Designing a minibinder against a nucleoside triphosphate pyrophosphohydrolase

The target is a nucleoside triphosphate pyrophosphohydrolase from Roseobacteraceae, or possibly one domain of it. The site lies mainly on the helices and connecting loop near its C-terminus, with neighboring loops at the edge.

Target sequence: MTTTYEEFSGAKIALIEGTRVVTYLRDNKPEIPFPGLWDLAGGGQENSETPEQCALRETKEEFGLDIDASRVVWRERCQAFTDTTKHSYFLVAHITPTEIATICFGDEGQYWQMMEIEAFLSHPKAIPQLQERLARFLSSQNC

The binder is a three-helix protein of 71 residues.

Starting design: QPSASLAELWELADAFGAMNGLSRDDPRTRPRFRAEAERSFQARLSVLELRGLDADYRAVLREALAEVRAQ

In silico complex, binder last:
Amino acid sequence: MTTTYEEFSGAKIALIEGTRVVTYLRDNKPEIPFPGLWDLAGGGQENSETPEQCALRETKEEFGLDIDASRVVWRERCQAFTDTTKHSYFLVAHITPTEIATICFGDEGQYWQMMEIEAFLSHPKAIPQLQERLARFLSSQNC
Amino acid sequence: QPSASLAELWELADAFGAMNGLSRDDPRTRPRFRAEAERSFQARLSVLELRGLDADYRAVLREALAEVRAQ
Repeated sequence: MTTTYEEFSGAKIALIEGTRVVTYLRDNKPEIPFPGLWDLAGGGQENSETPEQCALRETKEEFGLDIDASRVVWRERCQAFTDTTKHSYFLVAHITPTEIATICFGDEGQYWQMMEIEAFLSHPKAIPQLQERLARFLSSQNC
Repeated sequence: QPSASLAELWELADAFGAMNGLSRDDPRTRPRFRAEAERSFQARLSVLELRGLDADYRAVLREALAEVRAQ
């Protein structure tokens, strides 16, 4: 048995359907990070989760989507937002219109939407590190 | 719908700096604040240029870059 689980700060996942991505608007509370900015699914590591387990658990909690880890097509290890001695993960999975129709948004955040990816990438109130990471994924794909 | 203003970009940069303990008003953290703001503005500008998006926002980002580089 290997004991090589990895500690990381968190994982975010871009859930993409066609030209759109699942987003939500963070609560505008002064005590939380990035108040009032557009965000993607994901959150902090719990227990000994893999990055995929972490992001997909958060996806179920935040959006009610039950996505299998085999759906993840991209994994990037990134420097954490607020602590350069830690790292985080950025993931991508593709979802279907039927899955979008089942989304049930949780209590964290103001509201959610399918946002055009180009709108997210140019949005002045989106988390900049996520715009950068999504752009890197897109640049790695054939046009 | 409307592109961000220069003031809004700096407000966001100040908010991100504050979360990381960086302030452009504190001489001890100002160089790190400026470096991060420059990196972020440039990264966003590069994305928009590569994809041919949002000429108005690109112009605001270029102005913000000029300001951070002049400091």

All structures and binding outcomes here are computed predictions, not experimental measurements. At the start, the binder's first helix lies against target P33, F34 and L37. Its second helix runs along the C-terminal region, where binder R39 and R51 form salt bridges with target E132 and E118. Each trial changes the working design, the best so far, and is compared with it.

Trial 1. L53D ranks worse. Binder L53, in the loop after the second helix, rests against target E118, and with aspartate there the complex can no longer be modelled reliably. A likely cause is that a negative charge replaces a nonpolar side chain beside an acidic neighbor. Leucine stays.

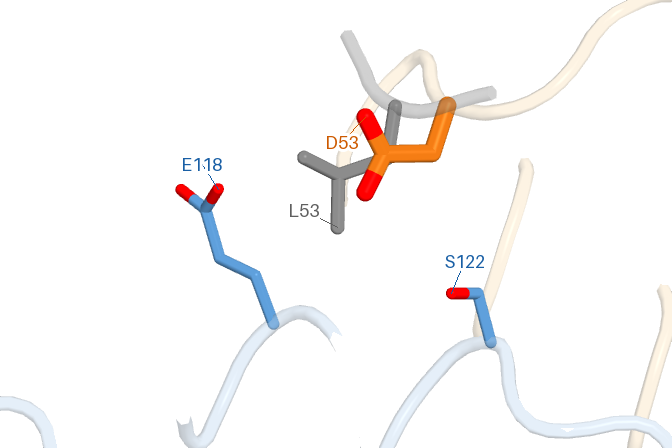
L53D near target E118 and S122, with the old side chain gray, the new one orange and target residues blue. In every panel, a dashed line is a polar contact in that particular model; the discussion ignores those that don't recur across predictions.

Trial 2. L48V leaves computed binding about the same. Leucine at this second-helix position sits against target S122, while the shorter valine only grazes it. The leucine contact apparently contributes little, and the change is not kept.

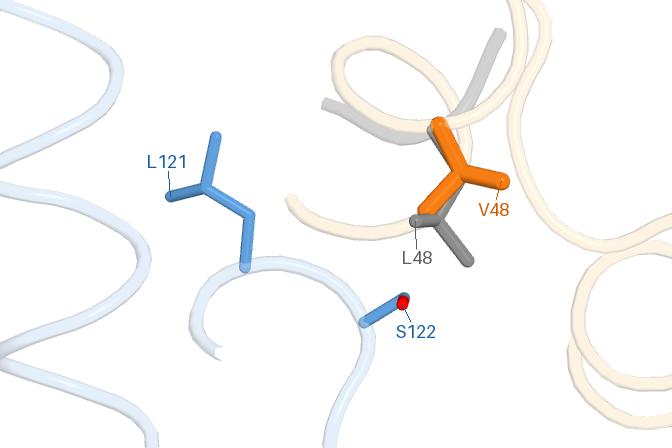
L48V with target L121 and S122.

Trial 3. L48E is disfavored by the calculation. In place of leucine's contact with target S122, glutamate yields no dependable placement of the binder. Since valine is tolerated, the problem is probably charge: burying a carboxylate means stripping away its water, which is costly.

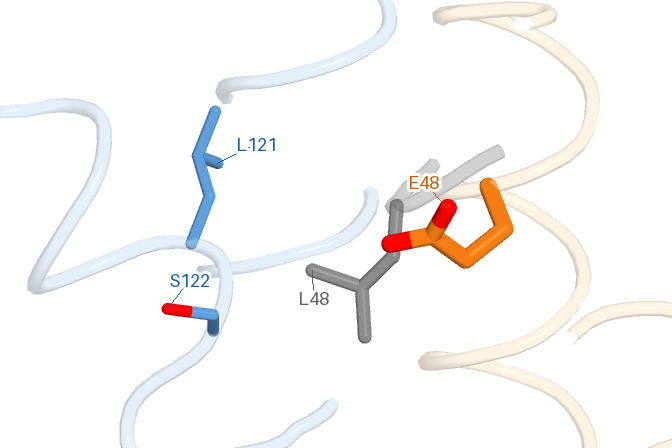
L48E beside target L121 and S122.

Trial 4. With A4Y, computed binding goes down. Alanine in the binder's N-terminal loop touches target P124, whereas the tyrosine variant has no well-defined bound position. The space beside the proline may be too tight for a ring.

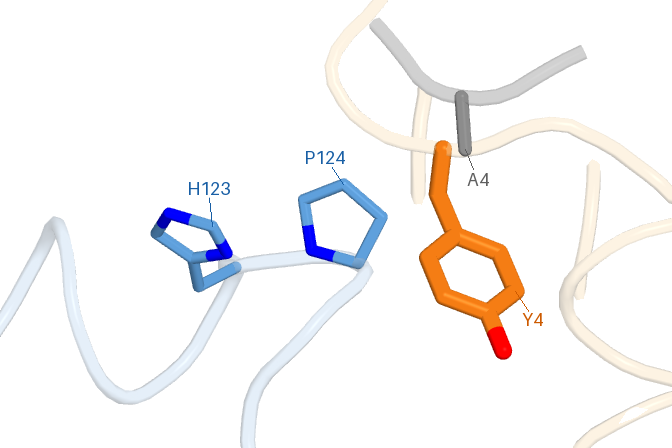
A4Y near target H123 and P124.

Trial 5. L48F is predicted to boost binding greatly. Leucine reaches only target S122, but phenylalanine covers L121 too, and the binder settles into a different position. Binder A4 gains a backbone-to-backbone hydrogen bond with S122, and binder E8 and L12 meet P124. Contacts from binder L12, F16 and A43 to target L37, F34 and E132, respectively, are lost. The broad ring seems to seat the binder better along the L121 to P124 stretch. F48 enters the working design.

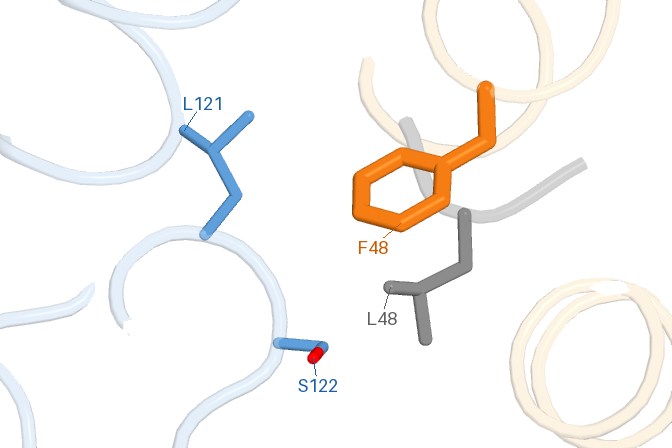
L48F with target L121 and S122.

Trial 6. The modelled interface improves with Y57F. Both rings, on the third helix, lie against target S122, so the local contact does not explain the gain; perhaps the hydroxyl is awkward to bury. Elsewhere, binder S3 forms a hydrogen bond with S122, and L12 and F16 regain target L37 and F34. Binder M19 leaves target T82, and the backbone of binder D54 loses its hydrogen bond to E118. F57 is carried forward.

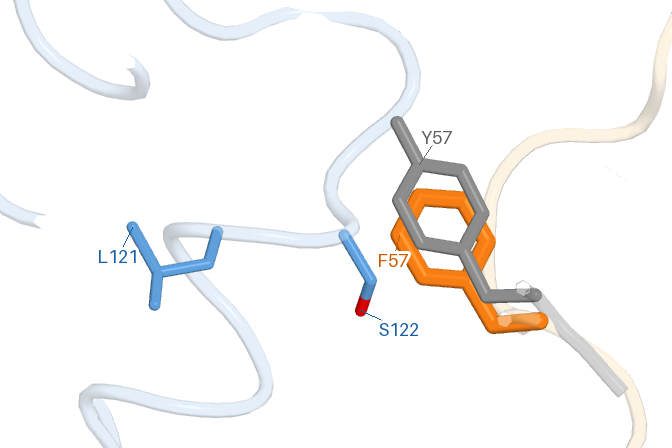
Y57F beside target L121 and S122.

Trial 7. A43Y ranks about level with the working design. On the second helix, alanine's contact with target E132 gives way to tyrosine's with R136. The D54 hydrogen bond returns, but the S3, L12 and F16 contacts just gained disappear. There is room for a ring here, with no net predicted benefit, so alanine stays.

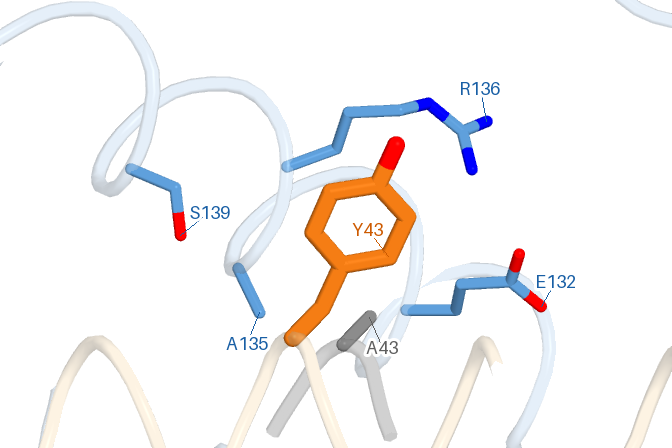
A43Y among target E132, A135, R136 and S139.

Trial 8. R51T is predicted to diminish binding. In the working design, this second-helix arginine lies along target L138 and donates a hydrogen bond to its backbone. Threonine instead touches and hydrogen-bonds to E118, while binder L12 loses target L37 and F16 loses F34 and F81. The new bond apparently cannot make up for arginine's reach.

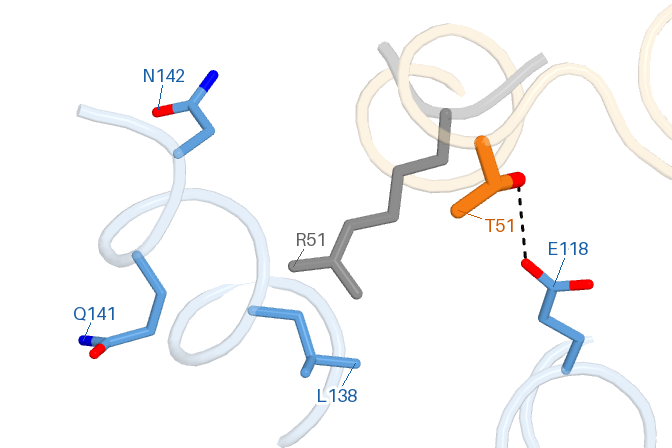
R51T with target E118, L138, Q141 and N142.

Trial 9. R51E also ranks worse. Glutamate gives up arginine's hold on target L138 and merely brushes N142, and binder A43 parts from E132. A carboxylate cannot donate a hydrogen bond to a backbone carbonyl. Both replacements suggest that the position suits a long donor, and arginine remains.

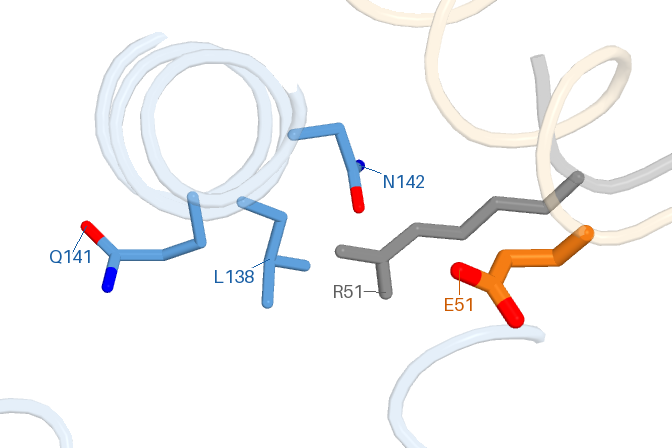
R51E near target L138, Q141 and N142.

Trial 10. The modelled interface deteriorates sharply with S40Y. Serine on the second helix makes only glancing contact with target P128 and E132, and tyrosine leaves the binder's placement uncertain. A light contact need not mean spare room: the ring probably crowds the target helix.

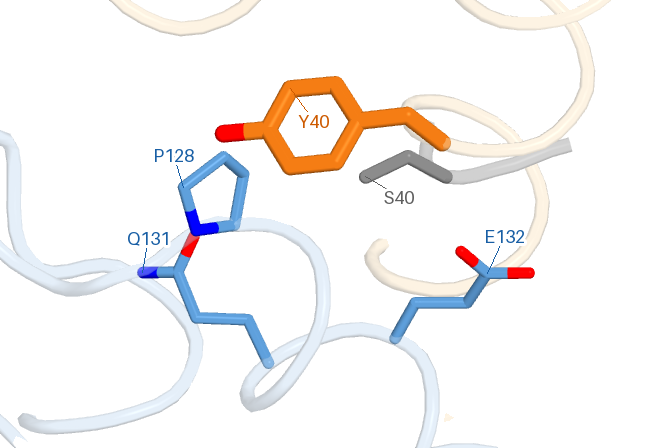
S40Y laid onto the earlier design's pose, with target P128, Q131 and E132.

Trial 11. F48L sends computed binding far down. Phenylalanine now spans target E118, L121 and S122, but leucine keeps only S122, and the binder moves. Binder R44 picks up the H123 backbone and P128, and R51 meets L121. However, the hydrogen bonds from binder S3 and A4 to S122 vanish, along with E8's contact with P124. This reversal supports the idea that the ring sets the binder's position.

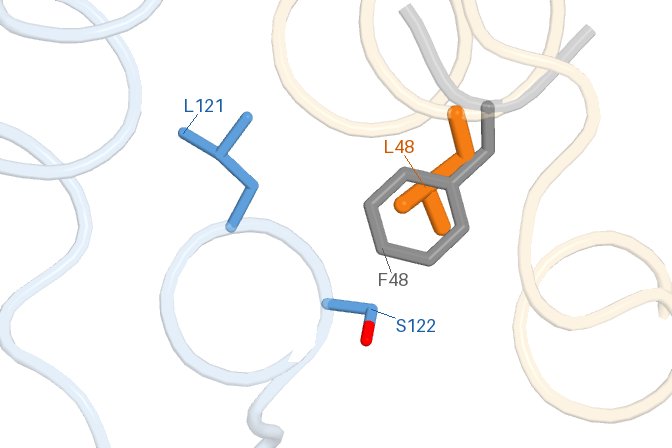
F48L with target L121 and S122, the old binder laid onto the new pose.

Trial 12. F57M is strongly disfavored by the calculation. Phenylalanine rests against target S122, while methionine gives no trustworthy model of the complex. Nonpolar character alone seems insufficient. A rigid ring may fill this space, or support the binder's own helices, better than a flexible chain.

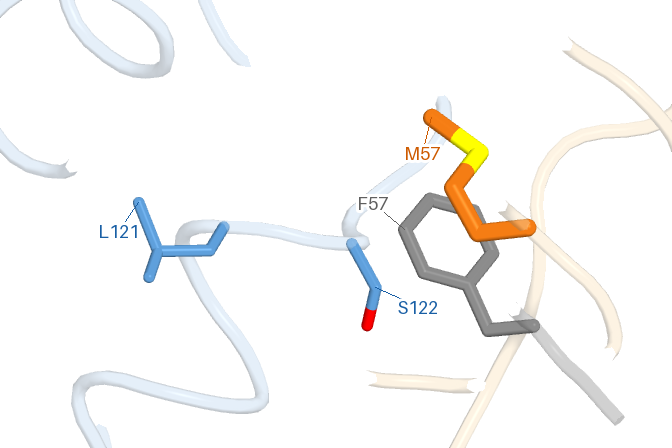
F57M beside target L121 and S122.

Trial 13. A4E ranks far worse. Alanine sits against target P124 while its backbone bonds to that of S122, and with glutamate no clear binding arrangement emerges. Backbone pairing requires a close approach, which a longer, charged side chain may obstruct.

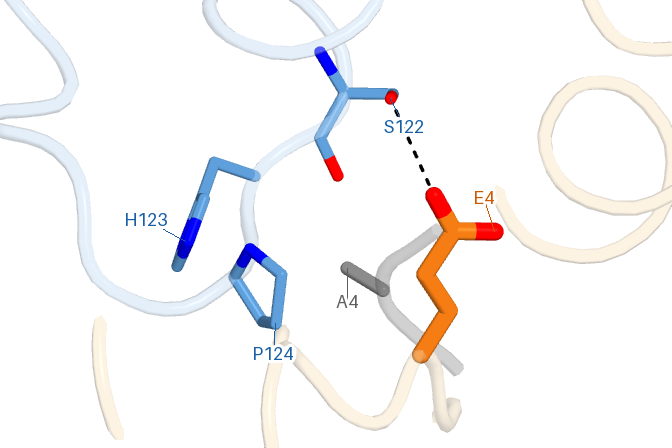
A4E near target S122, H123 and P124.

Trial 14. R44Y is predicted to diminish binding severely. This second-helix arginine touches target L121 and Q131, hydrogen-bonding to the backbone of the first and also to the second. The tyrosine variant cannot be placed with confidence. A stiff ring with a single hydroxyl is unlikely to reproduce the bridge made by a flexible side chain with several donors.

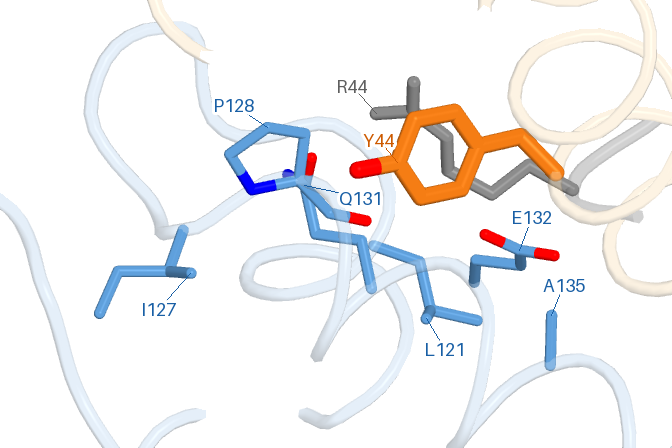
R44Y laid onto the earlier design's pose, with target L121, P128, Q131 and E132 among the residues drawn.

Trial 15. With L12Q, computed binding goes up by a large margin. Leucine on the first helix touches target L37 and P128. Glutamine keeps P128, adds P124, and forms hydrogen bonds with Q131 and the backbones of H123 and A126. Its amide both donates and accepts, so it probably satisfies polar groups that leucine cannot. Binder D54 regains its bond to E118, while binder A43, R44 and F48 lose close contact with E132, L121 and S122, respectively. Q12 joins the working design.

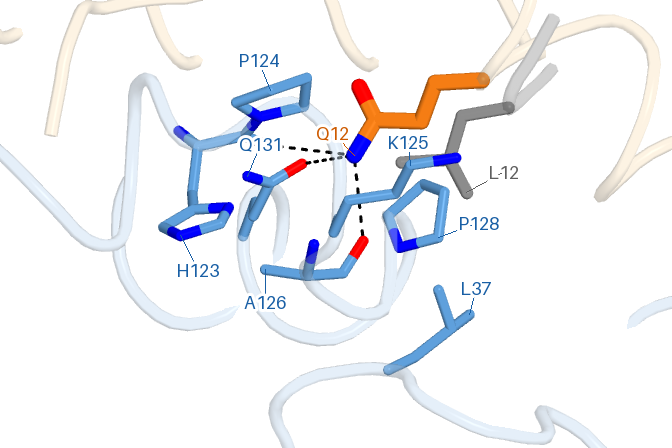
L12Q with target L37, H123, P124, A126, P128 and Q131 among the residues drawn.

Trial 16. G17R makes little difference to computed binding. Neither residue at this first-helix position holds a lasting contact with the target. Binder N20 gains a hydrogen bond to the backbone of target F81, without a clear predicted advantage, and glycine stays.

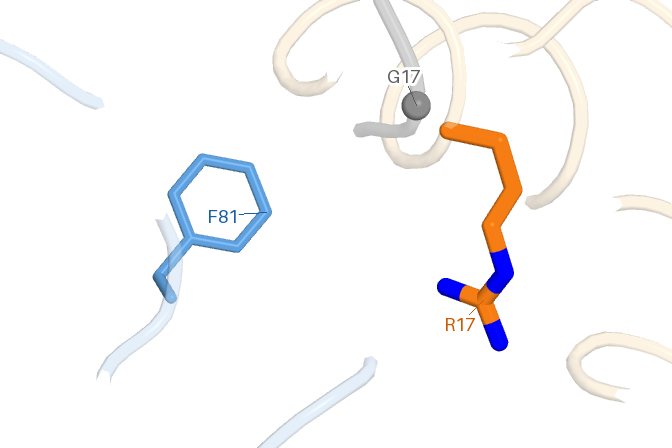
G17R with target F81.

Trial 17. With A4F, the modelled interface deteriorates greatly. Phenylalanine touches target S122, H123 and P124, but alanine's backbone hydrogen bond to S122 is gone. Binder Q1 also loses H123, E8 loses P124, and D54 loses its bond to E118. As tyrosine and glutamate also suggest, a large side chain here probably holds the backbones apart.

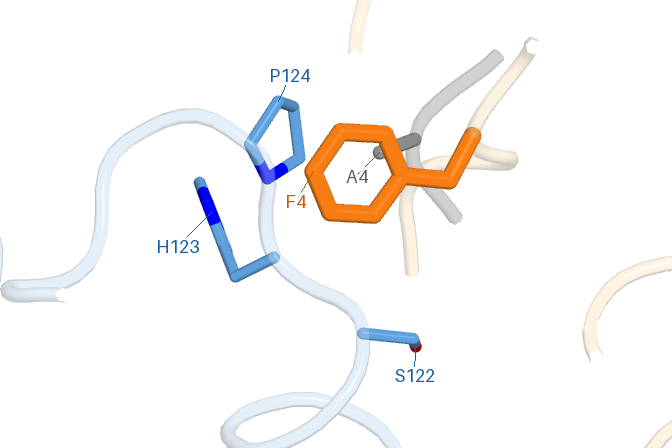
A4F beside target S122, H123 and P124.

Trial 18. F48L, now tested alongside Q12, again ranks far worse. The ring's contacts with target E118 and L121 give way to leucine's with S122, and the binder is displaced. Binder P2 meets H123 and A43 regains E132, but A4's backbone bond and E8's contact with P124 are lost. Q12 trades its bond to the H123 backbone for one to P124. Glutamine evidently does not make the ring dispensable.

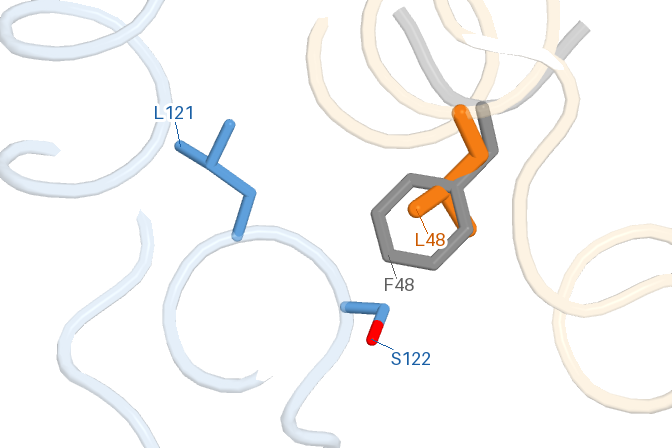
F48L with target L121 and S122, the old binder laid onto the new pose.

The best design overall carries L12Q/L48F/Y57F. It ranks far better than the start, and its interface is predicted with confidence.

Final design: QPSASLAELWEQADAFGAMNGLSRDDPRTRPRFRAEAERSFQARLSVFELRGLDADFRAVLREALAEVRAQ

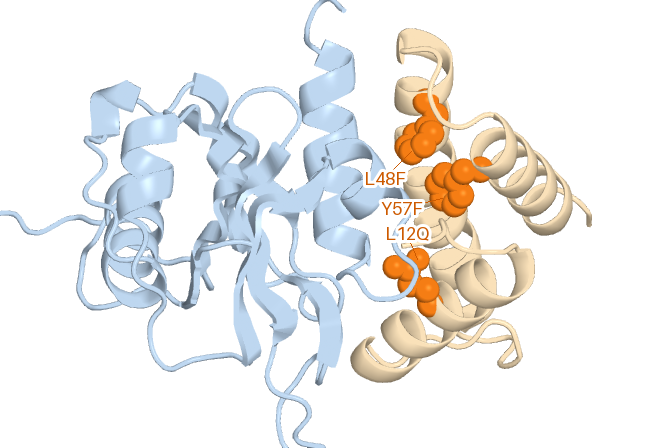
The whole final complex, with the target pale blue, the binder pale orange and the side chains that differ from the start as orange spheres.

The predictions favor a binder that fits closely around target E118 to Q131, combining aromatic cover with hydrogen bonds to the target's backbone. They favor phenylalanine at binder position 48, over E118 and L121, and at 57, against S122. Glutamine at 12 supplies an amide for the H123 to A126 loop and Q131. Arginines at 44 and 51 reach the backbones of L121 and L138. Small residues suit positions 4 and 40, and leucine is preferred to aspartate at 53. Binder F16 against target F34 and F81, and the R39 salt bridge to E132, also belong to the modelled interface, though neither position is tested.

The calculations disfavor acidic replacements at binder positions 4, 48, 51 and 53, bulky rings at 4, 40 and 44, threonine at 51, methionine at 57 and a return to leucine at 48. Tyrosine at 43 and arginine at 17 are tolerated but bring no predicted gain.